Nanobody design against small ribosomal subunit protein uS8

Target, small ribosomal subunit protein uS8: MTMTDPIADFLTRLRNANSAYHDEVTLPHSKLKANIAEILKREGYISDYRTEDARVGKSLVVQLKYGPSRERSIAGLRRVSKPGLRVYAKSTNLPRVLGGLGVAIISTSSGLLTDRQAARQGVGGEVLAYVW

Starting nanobody, numbered sequentially along the chain: QVQLQESGGGLVQPGGSLRLSCAASGFTVRSYIMSWVRQAPGEGREWVSTIMSDSNNTYYADSVKGRFTIARDNVKNTLYLLMDSLKSDDTAVYYCARFDLDVFKWAYWGQGTQVTVSS

Folding the sequences together gives this model.
Amino acid sequence: MTMTDPIADFLTRLRNANSAYHDEVTLPHSKLKANIAEILKREGYISDYRTEDARVGKSLVVQLKYGPSRERSIAGLRRVSKPGLRVYAKSTNLPRVLGGLGVAIISTSSGLLTDRQAARQGVGGEVLAYVW
Amino acid sequence: QVQLQESGGGLVQPGGSLRLSCAASGFTVRSYIMSWVRQAPGEGREWVSTIMSDSNNTYYADSVKGRFTIARDNVKNTLYLLMDSLKSDDTAVYYCARFDLDVFKWAYWGQGTQVTVSS
Repeated sequence: MTMTDPIADFLTRLRNANSAYHDEVTLPHSKLKANIAEILKREGYISDYRTEDARVGKSLVVQLKYGPSRERSIAGLRRVSKPGLRVYAKSTNLPRVLGGLGVAIISTSSGLLTDRQAARQGVGGEVLAYVW
Repeated sequence: QVQLQESGGGLVQPGGSLRLSCAASGFTVRSYIMSWVRQAPGEGREWVSTIMSDSNNTYYADSVKGRFTIARDNVKNTLYLLMDSLKSDDTAVYYCARFDLDVFKWAYWGQGTQVTVSS
């Protein structure tokens, strides 16, 4: 039986849309996915995101970001902590992605933070994903 | 076997130019994240530049932005660092490195090539 992993599904949809040079990707909304999208926007990996009403529930729409020569703003995405194998990091040993060129998304008691934000706040947590 | 061999270093006057090469074997340079990293005497390693796989996105340290250009030649399977307007602060051993996505580290390094900028 394959375990359900909504974060992995979200990252896969982003990766596929980004590889195909789509302008947007639409998927079922969740608070967790929207919080991830906020980090991606603030760090410059996507241009924007929004929530829209759907026939059933709500949709999250992510606007992908490309440079003038079609440079992809997202070079890669990796799901780190998984339902079958959780990964945690202490505030003193937070992961560095590509030596700092990328970010790690950390789920903390204060919400979702980047590795730098978590370090500044002195908190650790579950390492959800790497983006670069 | 993955191997990286840097070349093109040498002695150059301030304001001069050099092109460093990193010949790769055992893999296709285009398919991997590649970086240049330098180490000055008595200092730690300093990241210089990265080129991403497939997308050709390039990134530079502030100290070299506007003066250095990272590029690759897929026909020759070679990574380049084009260095212009060289300064004495650029004196270092320059290494190329390949990122390993399986272990999520810069796991493959060359032997380095010396660049010396002095009048």

All structures and outcomes here were computed from models of the binding interface, not measured.

Design 1. Binder Met52, a CDR2 residue lying against target Ala75, Leu98 and Trp132, was mutated to Val. Predicted binding was reduced, and the starting sequence remained the incumbent. Valine reached only Ala75, so the shorter side chain probably left useful hydrophobic surface uncovered in this background.

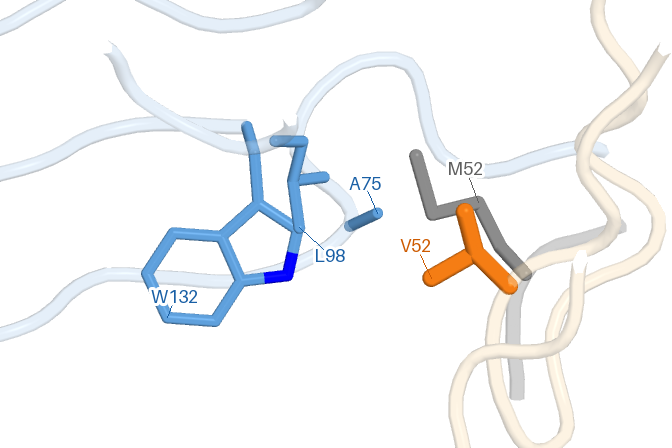
Met52 to Val, with the old side chain in gray, the new one in orange, and target Ala75, Leu98 and Trp132 in blue. Dashes in these pictures mark polar contacts in a single prediction; a bond that most other predictions lack is treated as absent in the text.

Design 2. Binder Thr50 in CDR2, which touched target Leu101, was mutated to Phe. This improved predicted binding, and the design became the incumbent. Phe50 kept that contact, perhaps filling the hydrophobic space more fully. Nearby, binder Trp47 shifted from target Leu101 to Gly99, while target Leu98 lost contact with binder Met52 and gained it with Phe104.

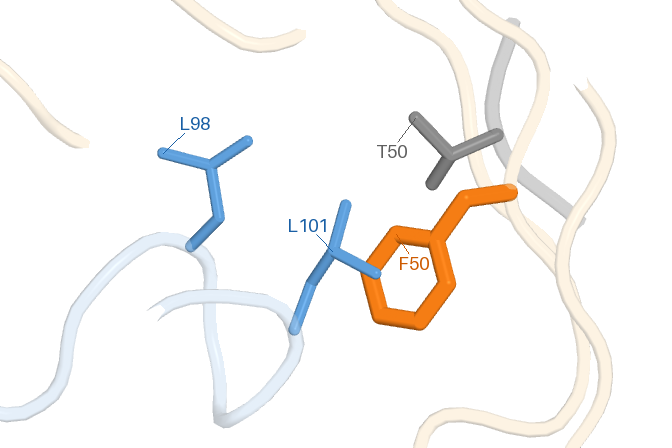
Thr50 to Phe, beside target Leu98 and Leu101.

Design 3. The mutation Tyr59 to Trp changed a binder CDR2 residue that rested on target Leu101. Predicted binding was greatly reduced, so Tyr59 stayed. The complex could not be modelled reliably, leaving a poor fit of the larger ring as only a possible explanation.

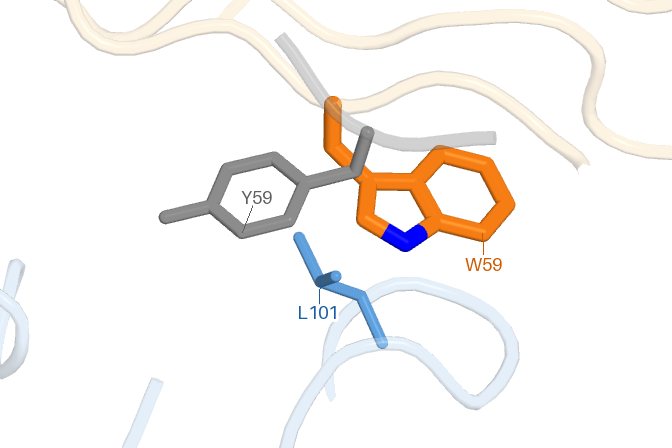
Tyr59 to Trp, beside target Leu101.

Design 4. Two binder mutations were combined, Ile33 to Trp in CDR1 and Leu101 to Glu in CDR3. Ile33 had touched target Leu98, while binder Leu101 had lain against target Trp132 and hydrogen-bonded through its backbone to target Arg78. The pair sharply reduced predicted binding and was dropped. No dependable binding arrangement emerged. Added bulk or a charge on hydrophobic surface could have been responsible, but neither mutation was tested alone.

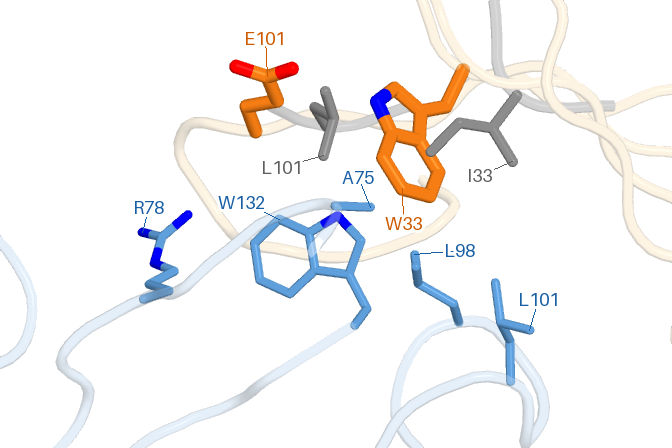
Ile33 to Trp and Leu101 to Glu in the binder, with target Arg78, Leu98 and Trp132.

Design 5. In the binder's CDR3, Phe99 to Val was paired with Phe104 to Tyr. Phe99 had contacted target Leu98, and Phe104 had sat against target Val97, Leu98, Tyr130 and Trp132. A large reduction in predicted binding left the incumbent in place. The nanobody's placement was uncertain, and the effect of removing one ring could not be separated from that of adding a hydroxyl to the other.

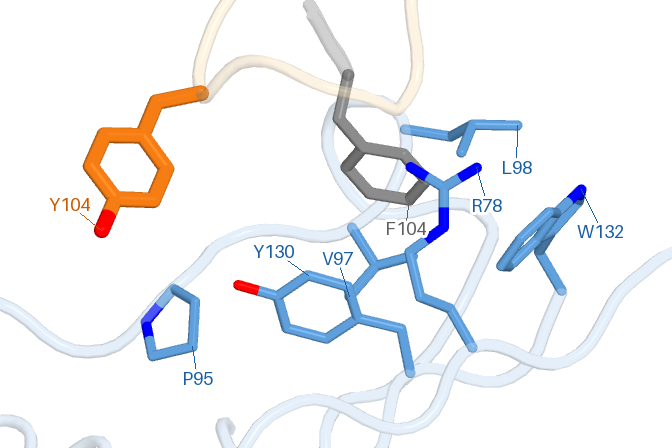
Phe104 to Tyr, laid onto the earlier design's pose, near target Val97, Leu98, Tyr130 and Trp132.

Design 6. Binder Ile33, the CDR1 contact with target Leu98, was mutated to Val. Predicted binding was reduced, and isoleucine was retained. Valine only grazed Leu98, suggesting that isoleucine's extra carbon supplied useful reach at this stage.

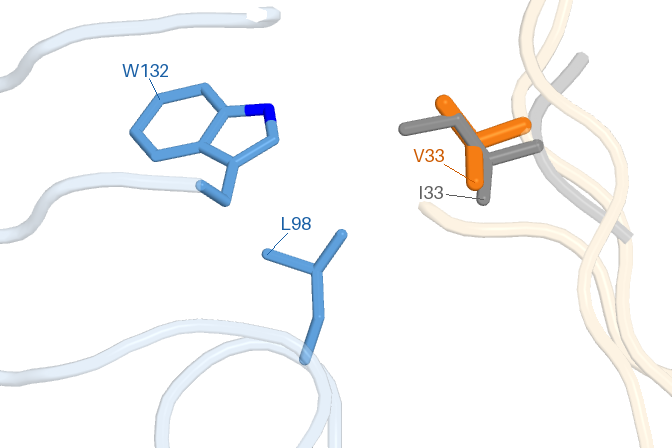
Ile33 to Val, near target Leu98 and Trp132.

Design 7. Trp106 to Tyr and Ala107 to Asp were made together in the binder's CDR3. Trp106 had leaned on target Leu98, whereas Ala107 had no consistent target contact. Predicted binding improved, and both mutations were carried forward. Tyr106 still met Leu98, and Asp107 found no regular partner. Elsewhere, binder Trp47 and Phe50 gained contact with target Leu98 as Ile33 and Phe104 lost it, and Trp47 replaced binder Tyr59 against target Leu101. This repacking may explain the gain, which could not be assigned to either mutation.

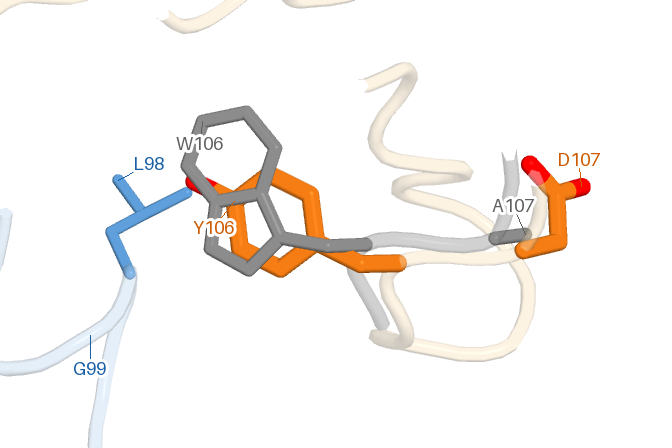
Trp106 to Tyr and Ala107 to Asp, with target Leu98 and Gly99.

Design 8. Binder Phe50, by now touching target Ala75, Leu98, Leu101 and Trp132, was returned to Thr. The reversion greatly reduced predicted binding and was discarded. Threonine kept only target Leu101. Binder Trp47 also lost target Leu98, and binder Tyr59 lost a hydrogen bond to the backbone of target Arg72. New contacts, including a hydrogen bond from binder Tyr106 to the Leu98 backbone, apparently could not replace the ring's broad packing.

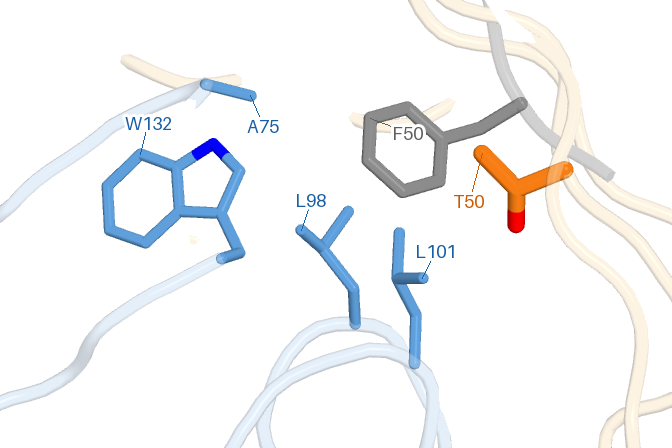
Phe50 to Thr, among target Ala75, Leu98, Leu101 and Trp132.

Design 9. Met52 to Val was tried again, with the binder's methionine now resting on target Ala75 alone. Predicted binding was improved, making this the incumbent. Val52 barely reached Ala75, and binder Phe104 lost a contact with target Arg78, so the contacts did not explain the gain. In contrast to Design 1, binder Phe50 covered target Leu98 and Trp132, which may have made the long, flexible methionine dispensable.

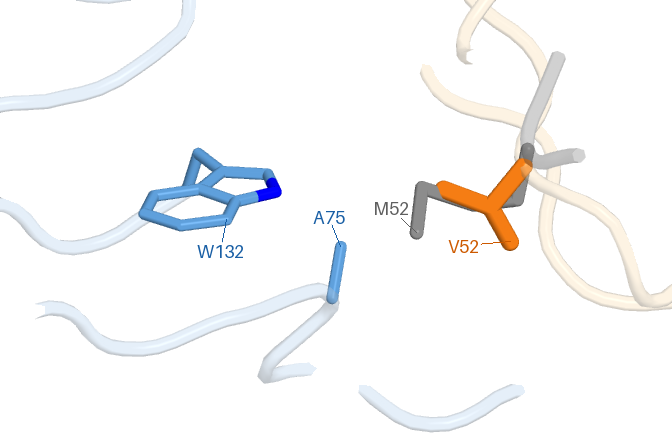
Met52 to Val, near target Ala75 and Trp132.

Design 10. Binder Leu101, with its side chain on target Trp132 and its backbone hydrogen-bonded to target Arg78, was mutated to Phe. Predicted binding was sharply reduced, so leucine stayed. Phe101 preserved both interactions, and both it and binder Phe104 gained packing against Arg78. These contacts did not account for the loss, although a rigid ring may have fitted less comfortably than leucine.

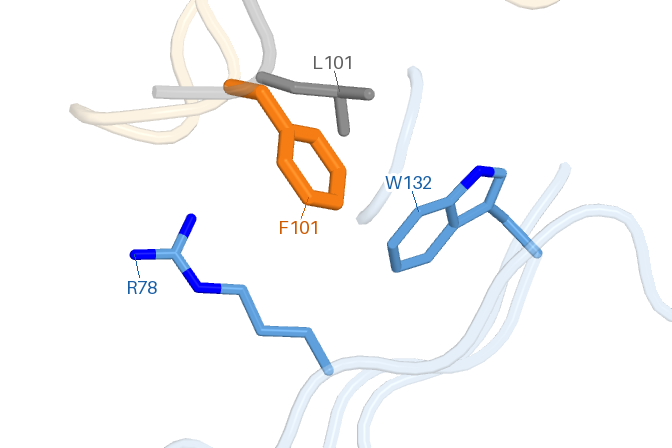
Binder Leu101 to Phe, beside target Arg78 and Trp132.

Design 11. Binder Asn56 in CDR2, which just brushed target Glu71, was mutated to Pro. With predicted binding essentially unchanged, the incumbent was kept. Proline made no persistent target contact, suggesting that this peripheral position contributed little.

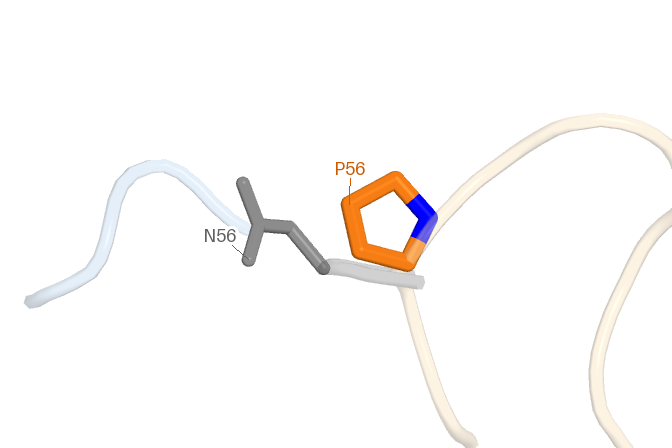
Asn56 to Pro, with no target residue close enough to be drawn.

Design 12. The binder mutations Tyr59 to Phe and Phe104 to Arg were combined. Tyr59 had touched target Ala75 and hydrogen-bonded to the backbone of target Arg72, while Phe104 had contacted target Val97, Tyr130 and Trp132. Together they greatly reduced predicted binding, and neither was kept. No reliable complex was obtained. Removing the hydrogen-bonding hydroxyl or bringing a charge to a hydrophobic patch could each have contributed.

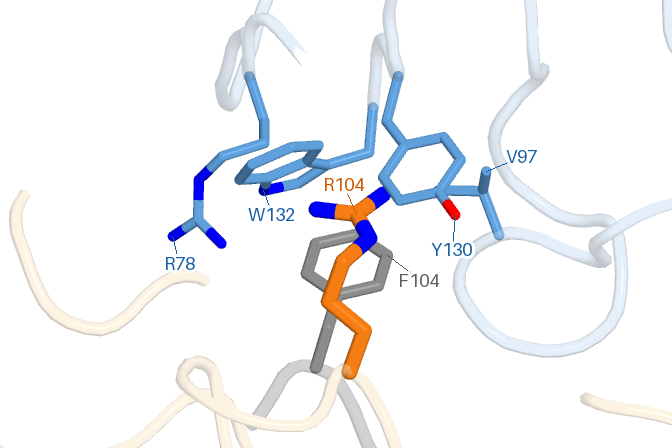
Phe104 to Arg, laid onto the earlier design's pose, with target Arg78, Val97, Tyr130 and Trp132.

Design 13. Asn57 to Tyr in the binder's CDR2 accompanied Phe104 to Tyr in CDR3. Asn57 had lightly touched target Glu71 and Arg72, and Phe104 had lain against target Val97, Tyr130 and Trp132. Predicted binding was strongly reduced, and the incumbent stood. The modelled arrangement was too uncertain to show new contacts or either mutation's share of the loss.

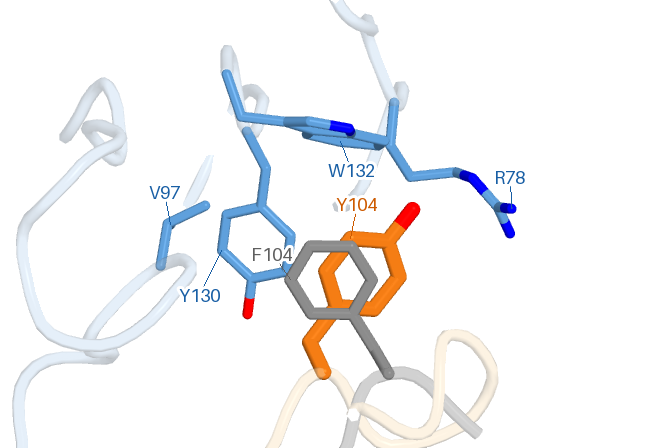
Phe104 to Tyr, with target Arg78, Val97, Tyr130 and Trp132.

Design 14. Binder Phe104 to Tyr was then made alone, at the same patch of target Val97, Tyr130 and Trp132. The single hydroxyl greatly reduced predicted binding, so phenylalanine was retained. Tyr104 kept both aromatic partners but exchanged Val97 for target Arg78. The patch probably accommodated a polar group poorly, consistent with Designs 5, 12 and 13.

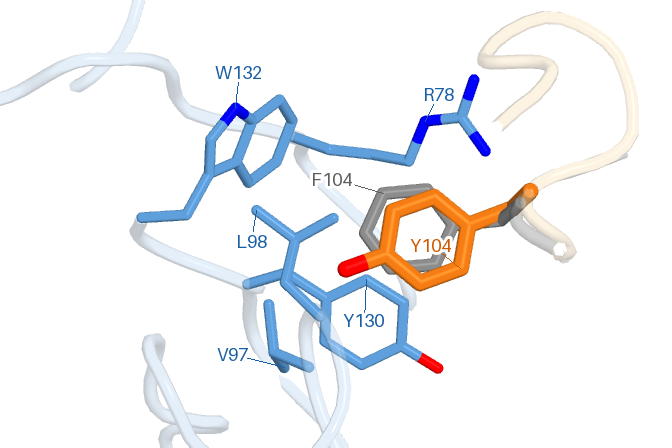
Phe104 to Tyr, among target Arg78, Val97, Leu98, Tyr130 and Trp132.

Design 15. Binder Phe99, which sat against target Leu98, was mutated to Trp. The change reduced predicted binding and was not adopted. Trp99 touched target Val97 as well as Leu98, and binder Phe104 gained target Arg78. The added contacts left the loss unexplained, though the larger ring may have crowded its neighbours.

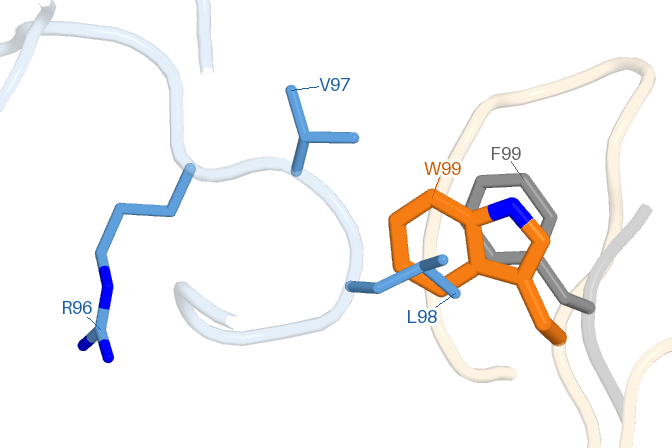
Phe99 to Trp, near target Arg96, Val97 and Leu98.

Design 16. Binder Phe50 to Thr was repeated with Val52 present, again replacing a ring that touched target Ala75, Leu98, Leu101 and Trp132. Predicted binding was greatly reduced, and Phe50 stayed. This time the nanobody could not be placed with confidence. Loss of the ring's packing was the likely cause, as in Design 8.

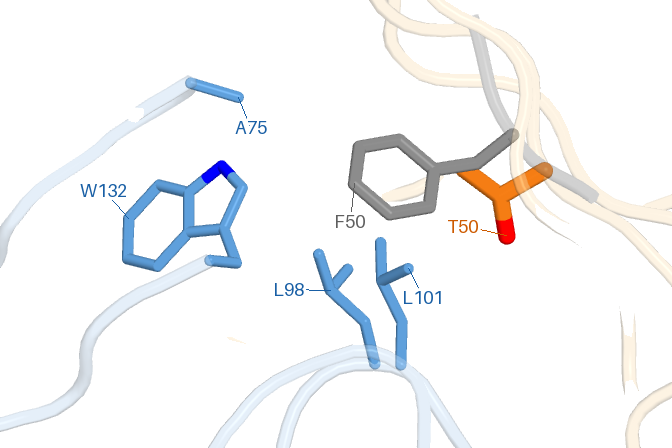
Phe50 to Thr, with target Ala75, Leu98, Leu101 and Trp132.

The best overall was Design 9, carrying Thr50 to Phe, Met52 to Val, Trp106 to Tyr and Ala107 to Asp. Its predicted binding was greatly improved over the start, and its interface was modelled with confidence.

Final sequence: QVQLQESGGGLVQPGGSLRLSCAASGFTVRSYIMSWVRQAPGEGREWVSFIVSDSNNTYYADSVKGRFTIARDNVKNTLYLLMDSLKSDDTAVYYCARFDLDVFKYDYWGQGTQVTVSS

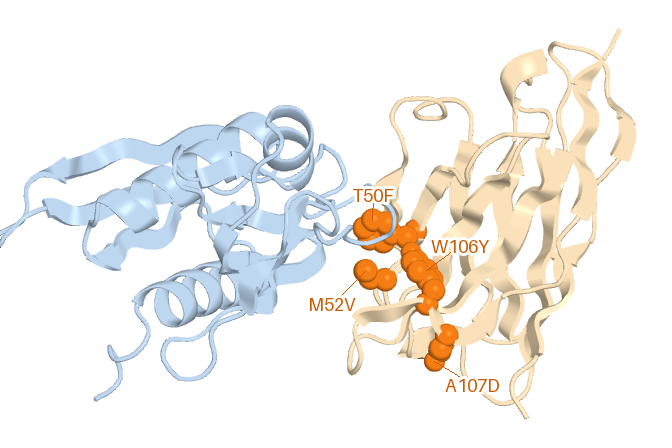
The whole final complex, with the target in pale blue, the binder in pale orange, and side chains that differ from the start as orange spheres.

The predictions favored a cluster of binder aromatics around target Leu98, made up of framework Trp47, Phe50, Phe99 and Tyr106. Phe50 had the strongest support and also reached target Ala75, Leu101 and Trp132. Binder Phe104 supplied a nonpolar ring for target Val97, Tyr130 and Trp132, while binder position 101 favored leucine against Trp132. Two modelled hydrogen bonds accompanied this packing, one between binder Tyr59 and the backbone of target Arg72, the other between the backbone of binder Leu101 and target Arg78.

On the binder, the predictions disfavored Thr at position 50, a hydroxyl at 104, and larger side chains at 59, 99 and 101, even where these added contacts. Charges at 101 and 104 looked risky but were tested only alongside other mutations. Valine at 52 was favored only after neighbouring aromatics covered the surface that methionine had occupied, so shortening it was predicted to help only with that packing in place.